How can a binder grip a surface where a helix ends beside a strand? Such a site mixes greasy side chains, polar and charged groups, and exposed backbone, and any polar group that loses its water needs a new hydrogen-bond partner. Here the site belongs to large ribosomal subunit protein uL18, and the binder is a nanobody. Every structure and every verdict on binding below comes from computation, not from experiment.

Target sequence: MIKKPTSNVARLRKHKRVRKKVFGTPERPRLNVYRSLTNIYAQVIDDTVGRTLVSASSLEKEIKSKLGYCGNKQAAREVGKLVAQRALANGIKRVVFDRGGYIYHGRVKELAEGAREAGLEF

Starting nanobody: QVQLVETGGGLVQAGGSLRLSCATSGFDFRYYKMGWYRQAPGKERELVASITSYGSIKYADSVKGRFTISRDNAKNTISLEMNSLKPDDTAVYYCNIVAGSYSALDNWGQGTQVTVSS

Predicted starting complex, target first:
Amino acid sequence: MIKKPTSNVARLRKHKRVRKKVFGTPERPRLNVYRSLTNIYAQVIDDTVGRTLVSASSLEKEIKSKLGYCGNKQAAREVGKLVAQRALANGIKRVVFDRGGYIYHGRVKELAEGAREAGLEF
Amino acid sequence: QVQLVETGGGLVQAGGSLRLSCATSGFDFRYYKMGWYRQAPGKERELVASITSYGSIKYADSVKGRFTISRDNAKNTISLEMNSLKPDDTAVYYCNIVAGSYSALDNWGQGTQVTVSS
Repeated sequence: MIKKPTSNVARLRKHKRVRKKVFGTPERPRLNVYRSLTNIYAQVIDDTVGRTLVSASSLEKEIKSKLGYCGNKQAAREVGKLVAQRALANGIKRVVFDRGGYIYHGRVKELAEGAREAGLEF
Repeated sequence: QVQLVETGGGLVQAGGSLRLSCATSGFDFRYYKMGWYRQAPGKERELVASITSYGSIKYADSVKGRFTISRDNAKNTISLEMNSLKPDDTAVYYCNIVAGSYSALDNWGQGTQVTVSS
């Protein structure tokens, strides 16, 4: 395949590889989690082209109408279910989970469990 | 209730062009991978083109370079532009969700007949 990017980018990637060993492909994209104080976000990403394939967040009215507020474990679980449903609707069955540098606990764990409950494998 | 309505077929001479359209309803079209299938007499239905909700496209080798799939999420439609048509393209054409999820949608429209004369 083609050689890696410039030396500066290669150096930065080396540091990221030490801390983070996930890379999404079209066949097994990366399920990424980002959380703010009041919301949680999920993306399924093809890292070969830097593209978000599907996404979901606690800001969506579908989630808000179920729960009334968006910052808790229940919202995180619903976001996980929703992003998984959207992935499956495009034939994406398997992902590599990227906990975004967060500990696998609380809202991050609930999001992952919701995604598995909906049928996504990782 | 899911509905799939194919239009745009007809009789065309070899080398000609047609544009098929598929109107959908009864599901949230924005989130589904969609495709065009065709079925020639005595043959199994085959997928000829697919497009994901995010725009990734695949074609069967037999139609590559001649057919173009597109989608319009605002109108809940997909289209198939068919150029350089050959007699072997003669078939009934169908649109559908491209299955690979929890439940396959086994609900087909009437299809649209494409006949390519030599």

Residues are numbered sequentially along each chain, not by an antibody scheme. The target's helix supplies Arg86, Leu88, Ala89 and Asn90, the following loop supplies Ile92, and the strand supplies Leu53, Val54 and Ser55. Each variant is made from, and compared with, the best design so far, called the reference.

The nanobody's Tyr31, in CDR1, rests against target Arg86 and hydrogen-bonds through its backbone to Asn90. What does Y31W do?

Prediction: The mutation is predicted to boost binding, and this variant becomes the reference. Trp31 keeps both contacts and also reaches target Val54, so the larger ring probably helps by spanning helix and strand. The gain comes even though binder Arg30 now lies near the similarly charged Arg86.

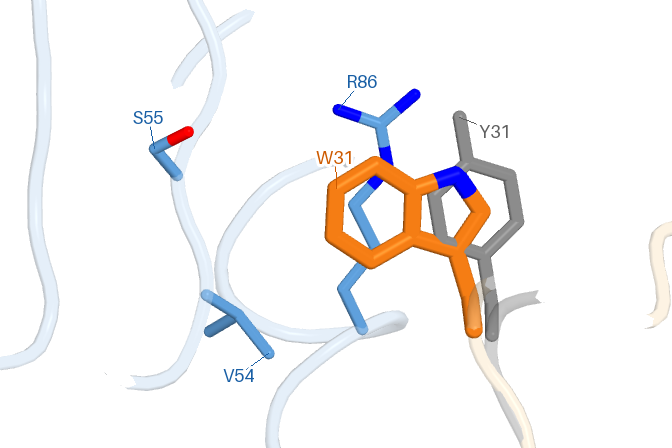
Y31W near target Val54, Ser55 and Arg86, with the old side chain gray, the new one orange and target residues blue. In every panel, a dashed line is a polar contact in that particular model; the description keeps to bonds found in a majority of the models.

In CDR2, Ser53 makes two hydrogen bonds to target Asn90, one through its backbone, while Tyr54 lies against target Leu53, Asn90 and Ile92. How does S53E/Y54S fare?

Prediction: This is a far poorer predicted binder, with no reliable docking arrangement. Adding a charge at a hydrogen-bonding position and removing a ring could each be responsible.

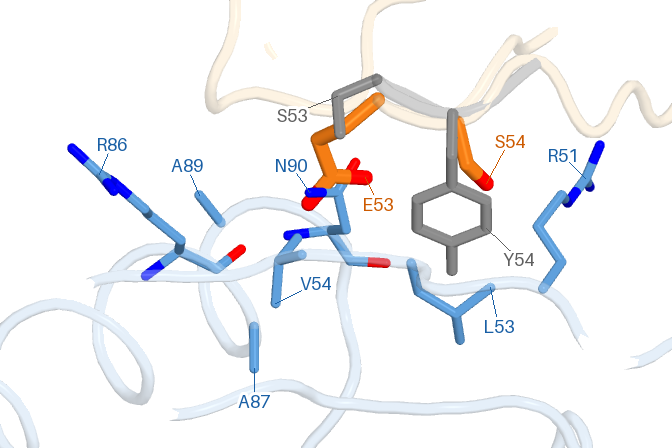
S53E/Y54S overlaid on the reference pose, near target Leu53, Val54 and Asn90.

Tyr32 in CDR1 touches target Ala89, and Tyr54 covers Leu53, Asn90 and Ile92. What follows from Y32L/Y54K?

Prediction: Binding is predicted to diminish sharply, and the nanobody cannot be placed with confidence. Lysine seems ill suited to a largely greasy patch, though this pair cannot separate its effect from that of Leu32.

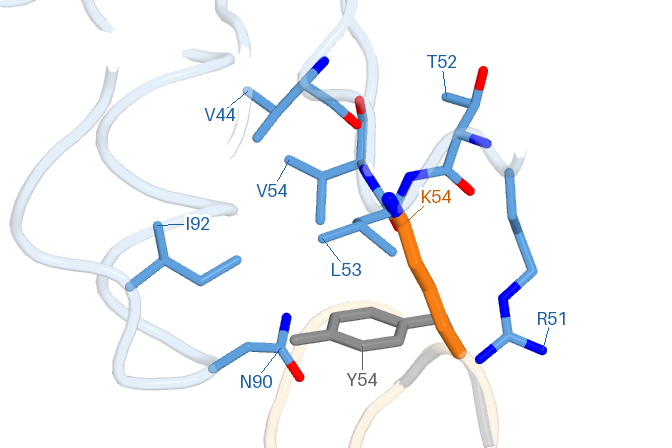
Y54K overlaid on the reference pose, near target Leu53, Asn90 and Ile92.

In CDR3, Val98 only grazes target Ala89, and Ala104 has no lasting contact. Does V98A/A104S matter?

Prediction: The pair is predicted to be helpful, and both mutations enter the reference. Neither new residue steadily touches the target, and binder Arg30 is no longer close to Arg86. An indirect adjustment of the loops is possible, but the contacts give no clear explanation.

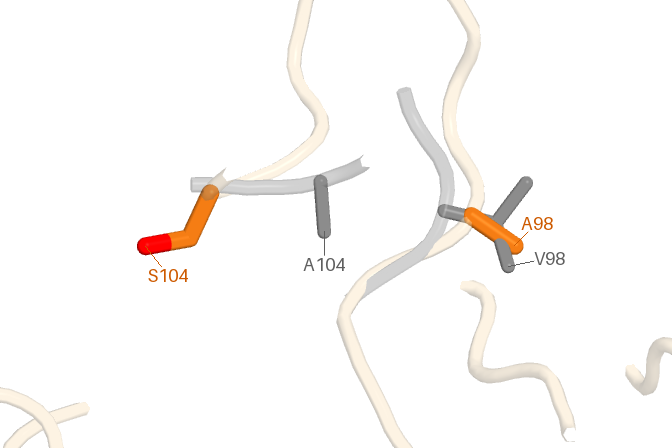
V98A/A104S, with no target residue near enough to be drawn.

Trp31 lies across target Val54 and Arg86, and Tyr102 in CDR3 leans on Leu88 and Ala89. What about W31N/Y102L?

Prediction: The variant is a poorer predicted binder. Asn31 retains only the backbone bond to Asn90, and Leu102 merely brushes Ala89. Both positions lose packing, so either could account for the decline.

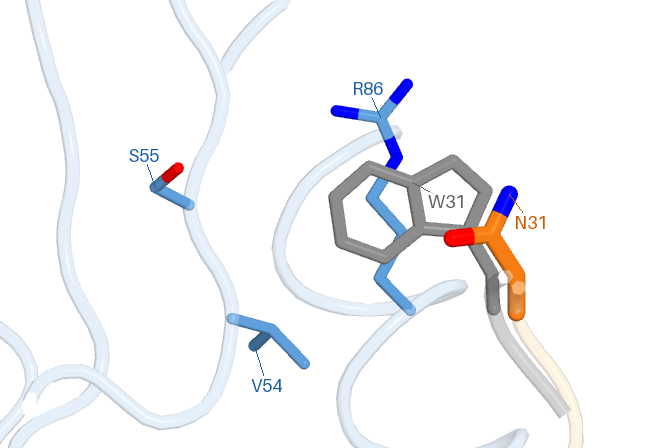
W31N near target Val54, Ser55 and Arg86.

Binder Gly100, in CDR3, has no steady partner in this reference. What happens when it changes along with Trp31, in W31N/G100V?

Prediction: This combination is predicted to be harmful. Asn31 still touches Arg86 and bonds to Asn90 but misses Val54, while Val100 finds no lasting contact to compensate.

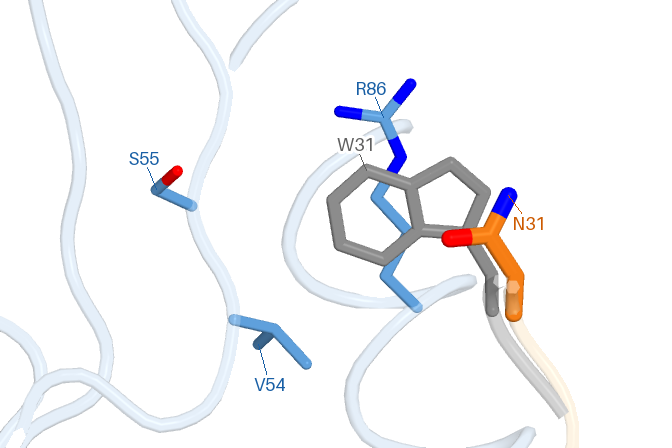
W31N beside target Val54, Ser55 and Arg86.

What does W31N do alone, replacing the ring that covers target Val54 and Arg86?

Prediction: It is predicted to diminish binding. The backbone bond to Asn90 survives, but both packing contacts go, and binder Tyr54 picking up Val54 does not make up for them. This mutation may therefore explain the two preceding losses, and it suggests that position 31 benefits from a broad ring.

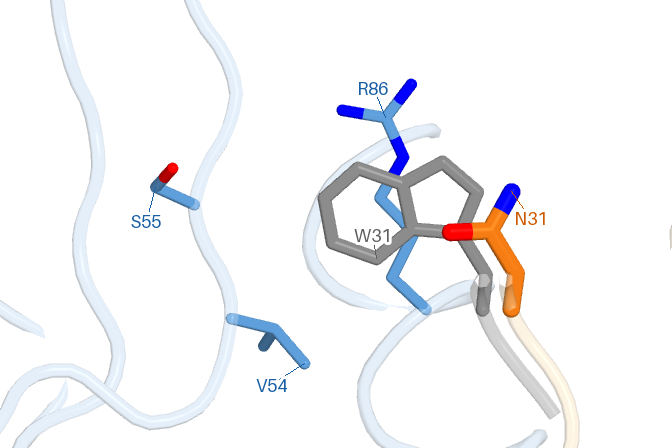
The single mutation W31N, with target Val54, Ser55 and Arg86.

Tyr32 and Tyr102 both contact target Ala89, and Tyr102 also meets Leu88. How does Y32Q/Y102L compare?

Prediction: It is a better predicted binder and becomes the reference. Gln32 stays against Ala89 and adds a hydrogen bond to its backbone. Leu102 has no steady contact, binder Ala99 loses its contact with Ala89, and Arg30 is again near Arg86. Glutamine's amide plausibly suits the exposed backbone at a helix end, but neither mutation is tested alone.

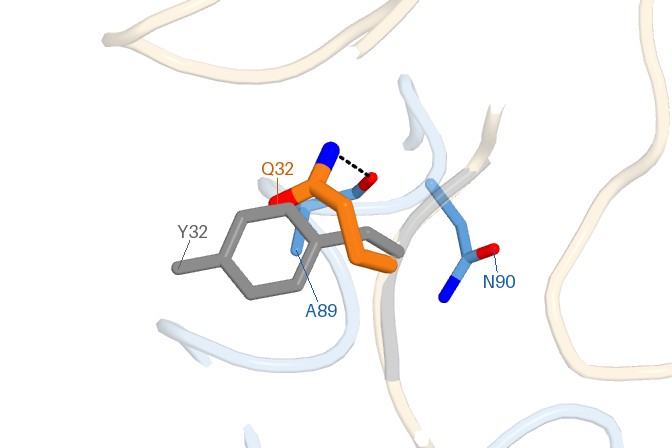
Y32Q near target Ala89 and Asn90.

Binder Arg30, in CDR1, sits near the positive Arg86, and binder Thr52, in CDR2, just brushes Asn90. What is the effect of R30K/T52D?

Prediction: The pair is predicted to be very harmful. The nanobody docks differently, with Lys30 making no steady contact and Asp52 touching and hydrogen-bonding to the target's own Thr52, including its backbone. New hydrogen bonds appear to be poor compensation for leaving the earlier fit.

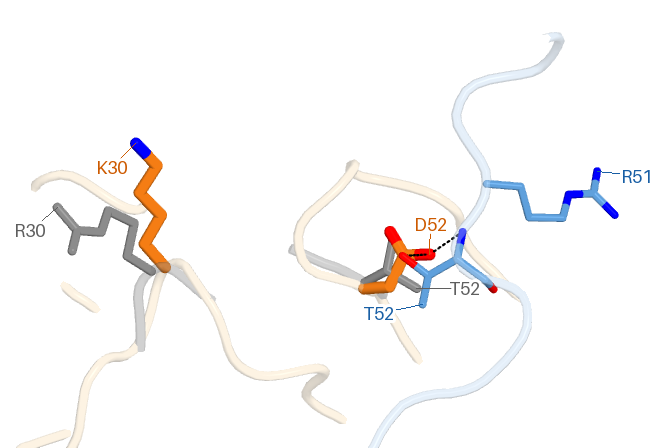
R30K/T52D with the reference overlaid on the variant's pose, near target Arg51 and Thr52.

Lys33 in CDR1 bonds backbone to backbone with target Ala89, and both touches Asn90 and bonds to it through the backbone. What if it changes together with Arg30, the neighbor of Arg86, in R30L/K33R?

Prediction: Predicted binding falls steeply, and no dependable pose emerges. Removing a like charge sounds useful, but arginine's bulkier tip may disturb the fit at position 33. The two effects cannot be separated.

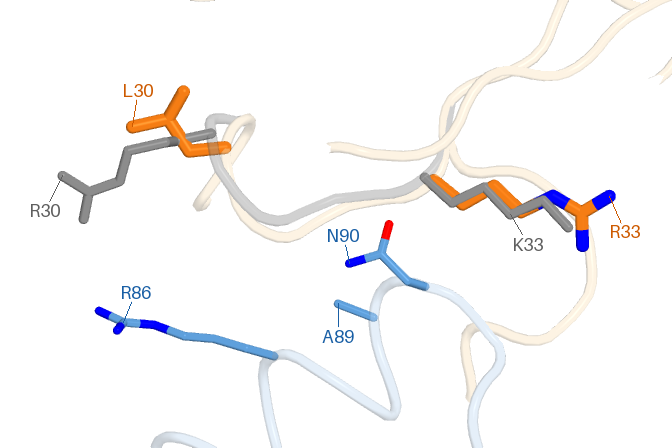
R30L/K33R overlaid on the reference pose, near target Arg86, Ala89 and Asn90.

Tyr54 still lies on target Leu53, Asn90 and Ile92. What does Y54K do by itself?

Prediction: The result is a much poorer predicted binder whose placement is uncertain. A flexible, charged chain probably cannot cover this patch as a ring does. The earlier Y32L/Y54K loss thus says little about leucine at position 32.

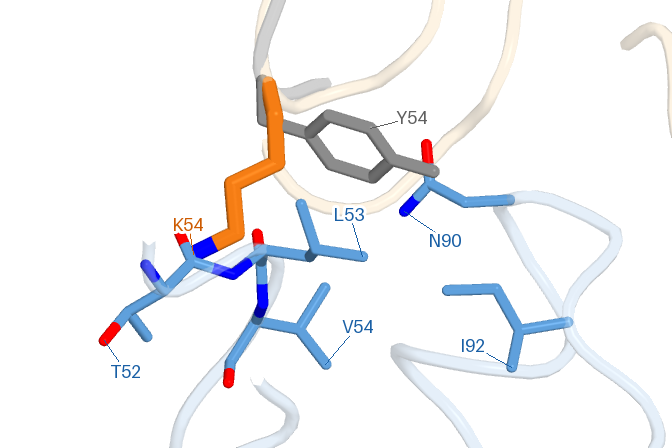
Y54K overlaid on the reference pose, beside target Leu53, Val54, Asn90 and Ile92.

In the present reference, Gly100 forms a backbone-to-backbone hydrogen bond with target Leu88, while Lys33 holds Ala89 and Asn90. How does K33N/G100S fare?

Prediction: These mutations are predicted to diminish binding greatly. The nanobody shifts to another pose, where Asn33 bonds to target Ser55 and Ser100 to Arg86. The original backbone bonds are gone, which suggests that they depend on the side chains at one or both positions.

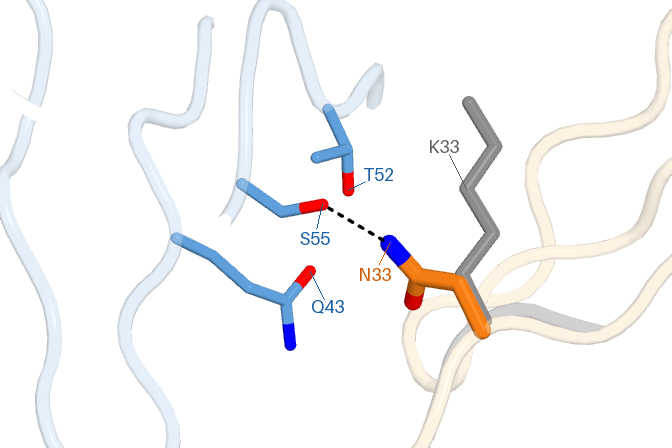
K33N with the reference overlaid on the variant's pose, near target Gln43, Thr52 and Ser55.

Arginine has a flat end group, somewhat like the ring that covers target Leu53, Asn90 and Ile92. What does Y54R bring?

Prediction: It is predicted to be severely harmful, leaving no trustworthy pose. A flat but charged group seems to be no substitute for an aromatic face on this patch.

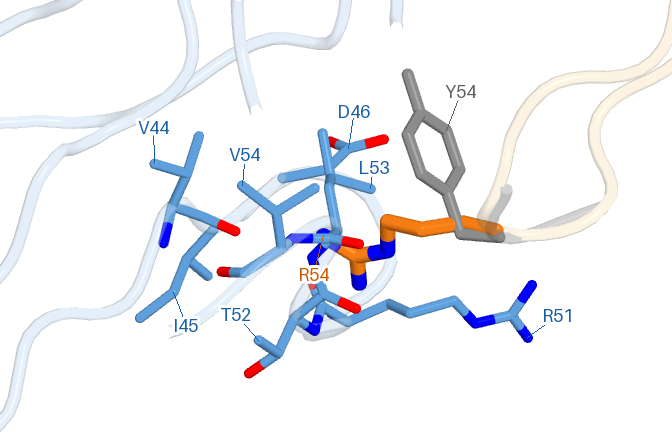
Y54R overlaid on the reference pose, near target Arg51, Thr52, Leu53 and Val54.

Ser53 bonds twice to target Asn90, and Gly100 bonds to the backbone of Leu88. What happens with two added rings, in S53Y/G100Y?

Prediction: This variant is a far poorer predicted binder. Tyr53 keeps only the backbone bond to Asn90, and Tyr100 trades the Leu88 bond for contact with target Lys93. Binder Gln32 also loses its bond to Ala89, and Ala99 its packing on Asn90. The added bulk probably disrupts the close fit around the helix end.

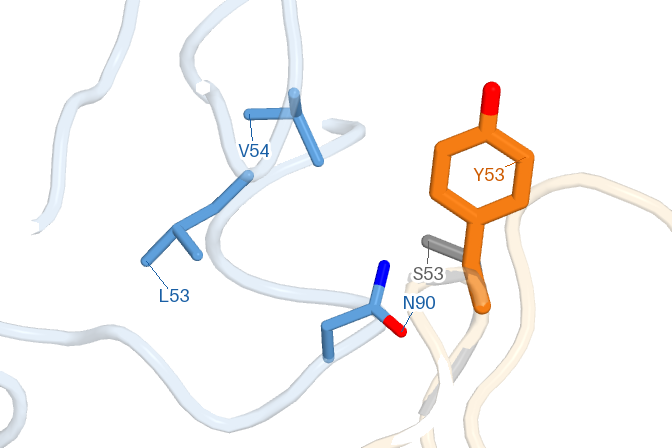
S53Y near target Leu53, Val54 and Asn90.

Gln32 touches and bonds to target Ala89, while Tyr54 meets Leu53, Asn90 and Ile92. What comes of the branched, greasy pair Q32I/Y54V?

Prediction: Modelled binding diminishes markedly, with no convincing pose. Isoleucine cannot make glutamine's side-chain hydrogen bond, and valine is much smaller than tyrosine, so either may be at fault.

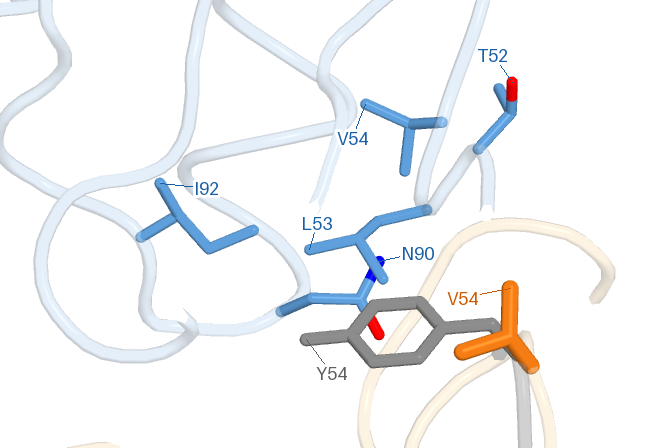
Y54V overlaid on the reference pose, near target Leu53, Asn90 and Ile92.

S53T/Y54L keeps a hydroxyl where Ser53 bonds to target Asn90, and a hydrophobic side chain where Tyr54 covers Leu53 and Ile92. How does it compare?

Prediction: The pair is predicted to do substantial harm, and the docking is unresolved. Threonine's extra methyl may crowd the site, or leucine may lack the ring's reach.

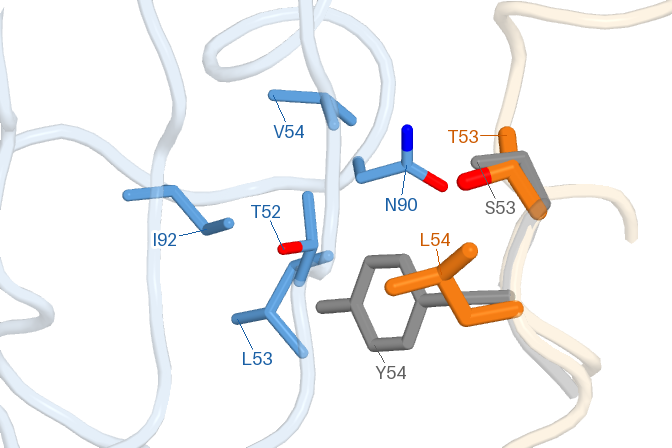
S53T/Y54L overlaid on the reference pose, near target Leu53, Val54, Asn90 and Ile92.

What does S53R do alone, at the serine that bonds twice to target Asn90?

Prediction: It yields a much poorer predicted binder with no settled pose. Since Tyr54 is untouched, position 53 matters in its own right, probably because a small hydroxyl fits where a long, charged chain does not.

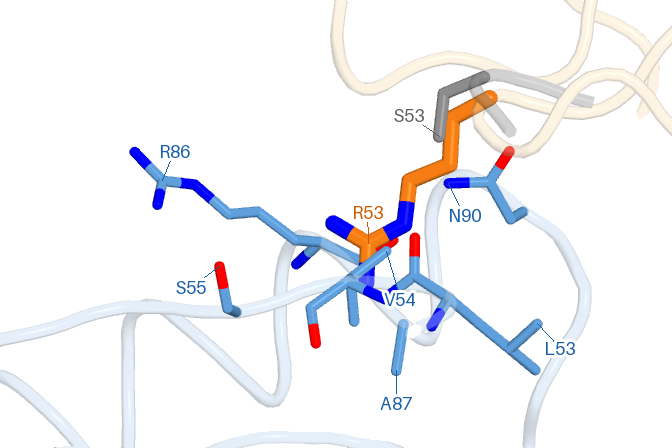
S53R overlaid on the reference pose, near target Val54, Arg86, Ala87 and Asn90.

Y54I puts an uncharged, greasy residue in place of the ring on target Leu53, Asn90 and Ile92. What is the result?

Prediction: The mutation is predicted to diminish binding drastically, again without a reliable pose. Charge therefore cannot explain every loss at this position, and tyrosine's size, flatness or hydroxyl probably matters too.

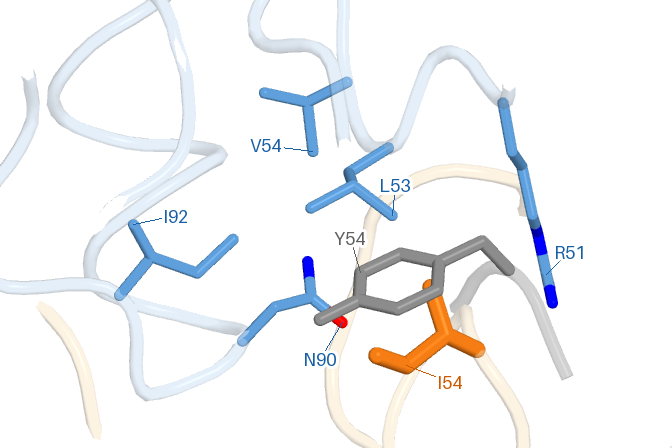
Y54I overlaid on the reference pose, near target Leu53, Val54, Asn90 and Ile92.

The best design overall carries Y31W/Y32Q/V98A/Y102L/A104S. It is a far better predicted binder than the starting nanobody, and its interface is modelled with confidence.

Final nanobody: QVQLVETGGGLVQAGGSLRLSCATSGFDFRWQKMGWYRQAPGKERELVASITSYGSIKYADSVKGRFTISRDNAKNTISLEMNSLKPDDTAVYYCNIAAGSLSSLDNWGQGTQVTVSS

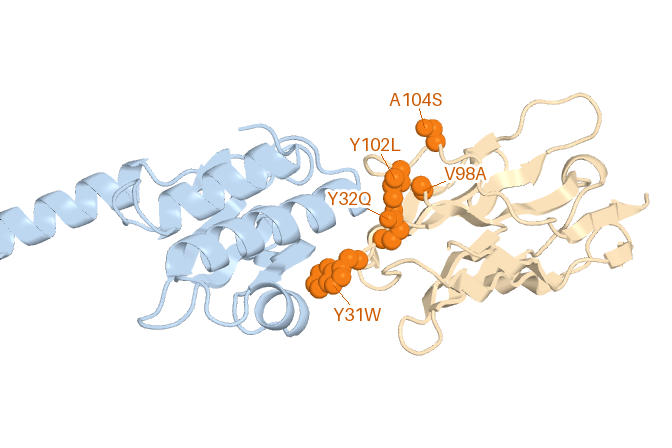
The final complex, with the target pale blue, the binder pale orange and the side chains that differ from the start as orange spheres.

So what does this target want? The predictions favor a close ring of hydrogen bonds around the end of its helix. Binder Gly100 meets the backbone of Leu88, Gln32 and Lys33 meet that of Ala89, and Trp31, Lys33 and Ser53 all bond to Asn90, which Ala99 also touches. A small hydroxyl is favored at position 53. Glutamine at 32, lysine at 33 and glycine at 100 look worth keeping, although that evidence comes from paired mutations.

Beside these bonds, the predictions favor two aromatic side chains: tryptophan at 31, across target Val54 and Arg86, and tyrosine at 54, over target Leu53, Asn90 and Ile92. They argue against a small polar residue at 31, charged or aliphatic replacements at 54, bulk at 53, and changes that pull the nanobody away from the helix end, even when these create hydrogen bonds elsewhere.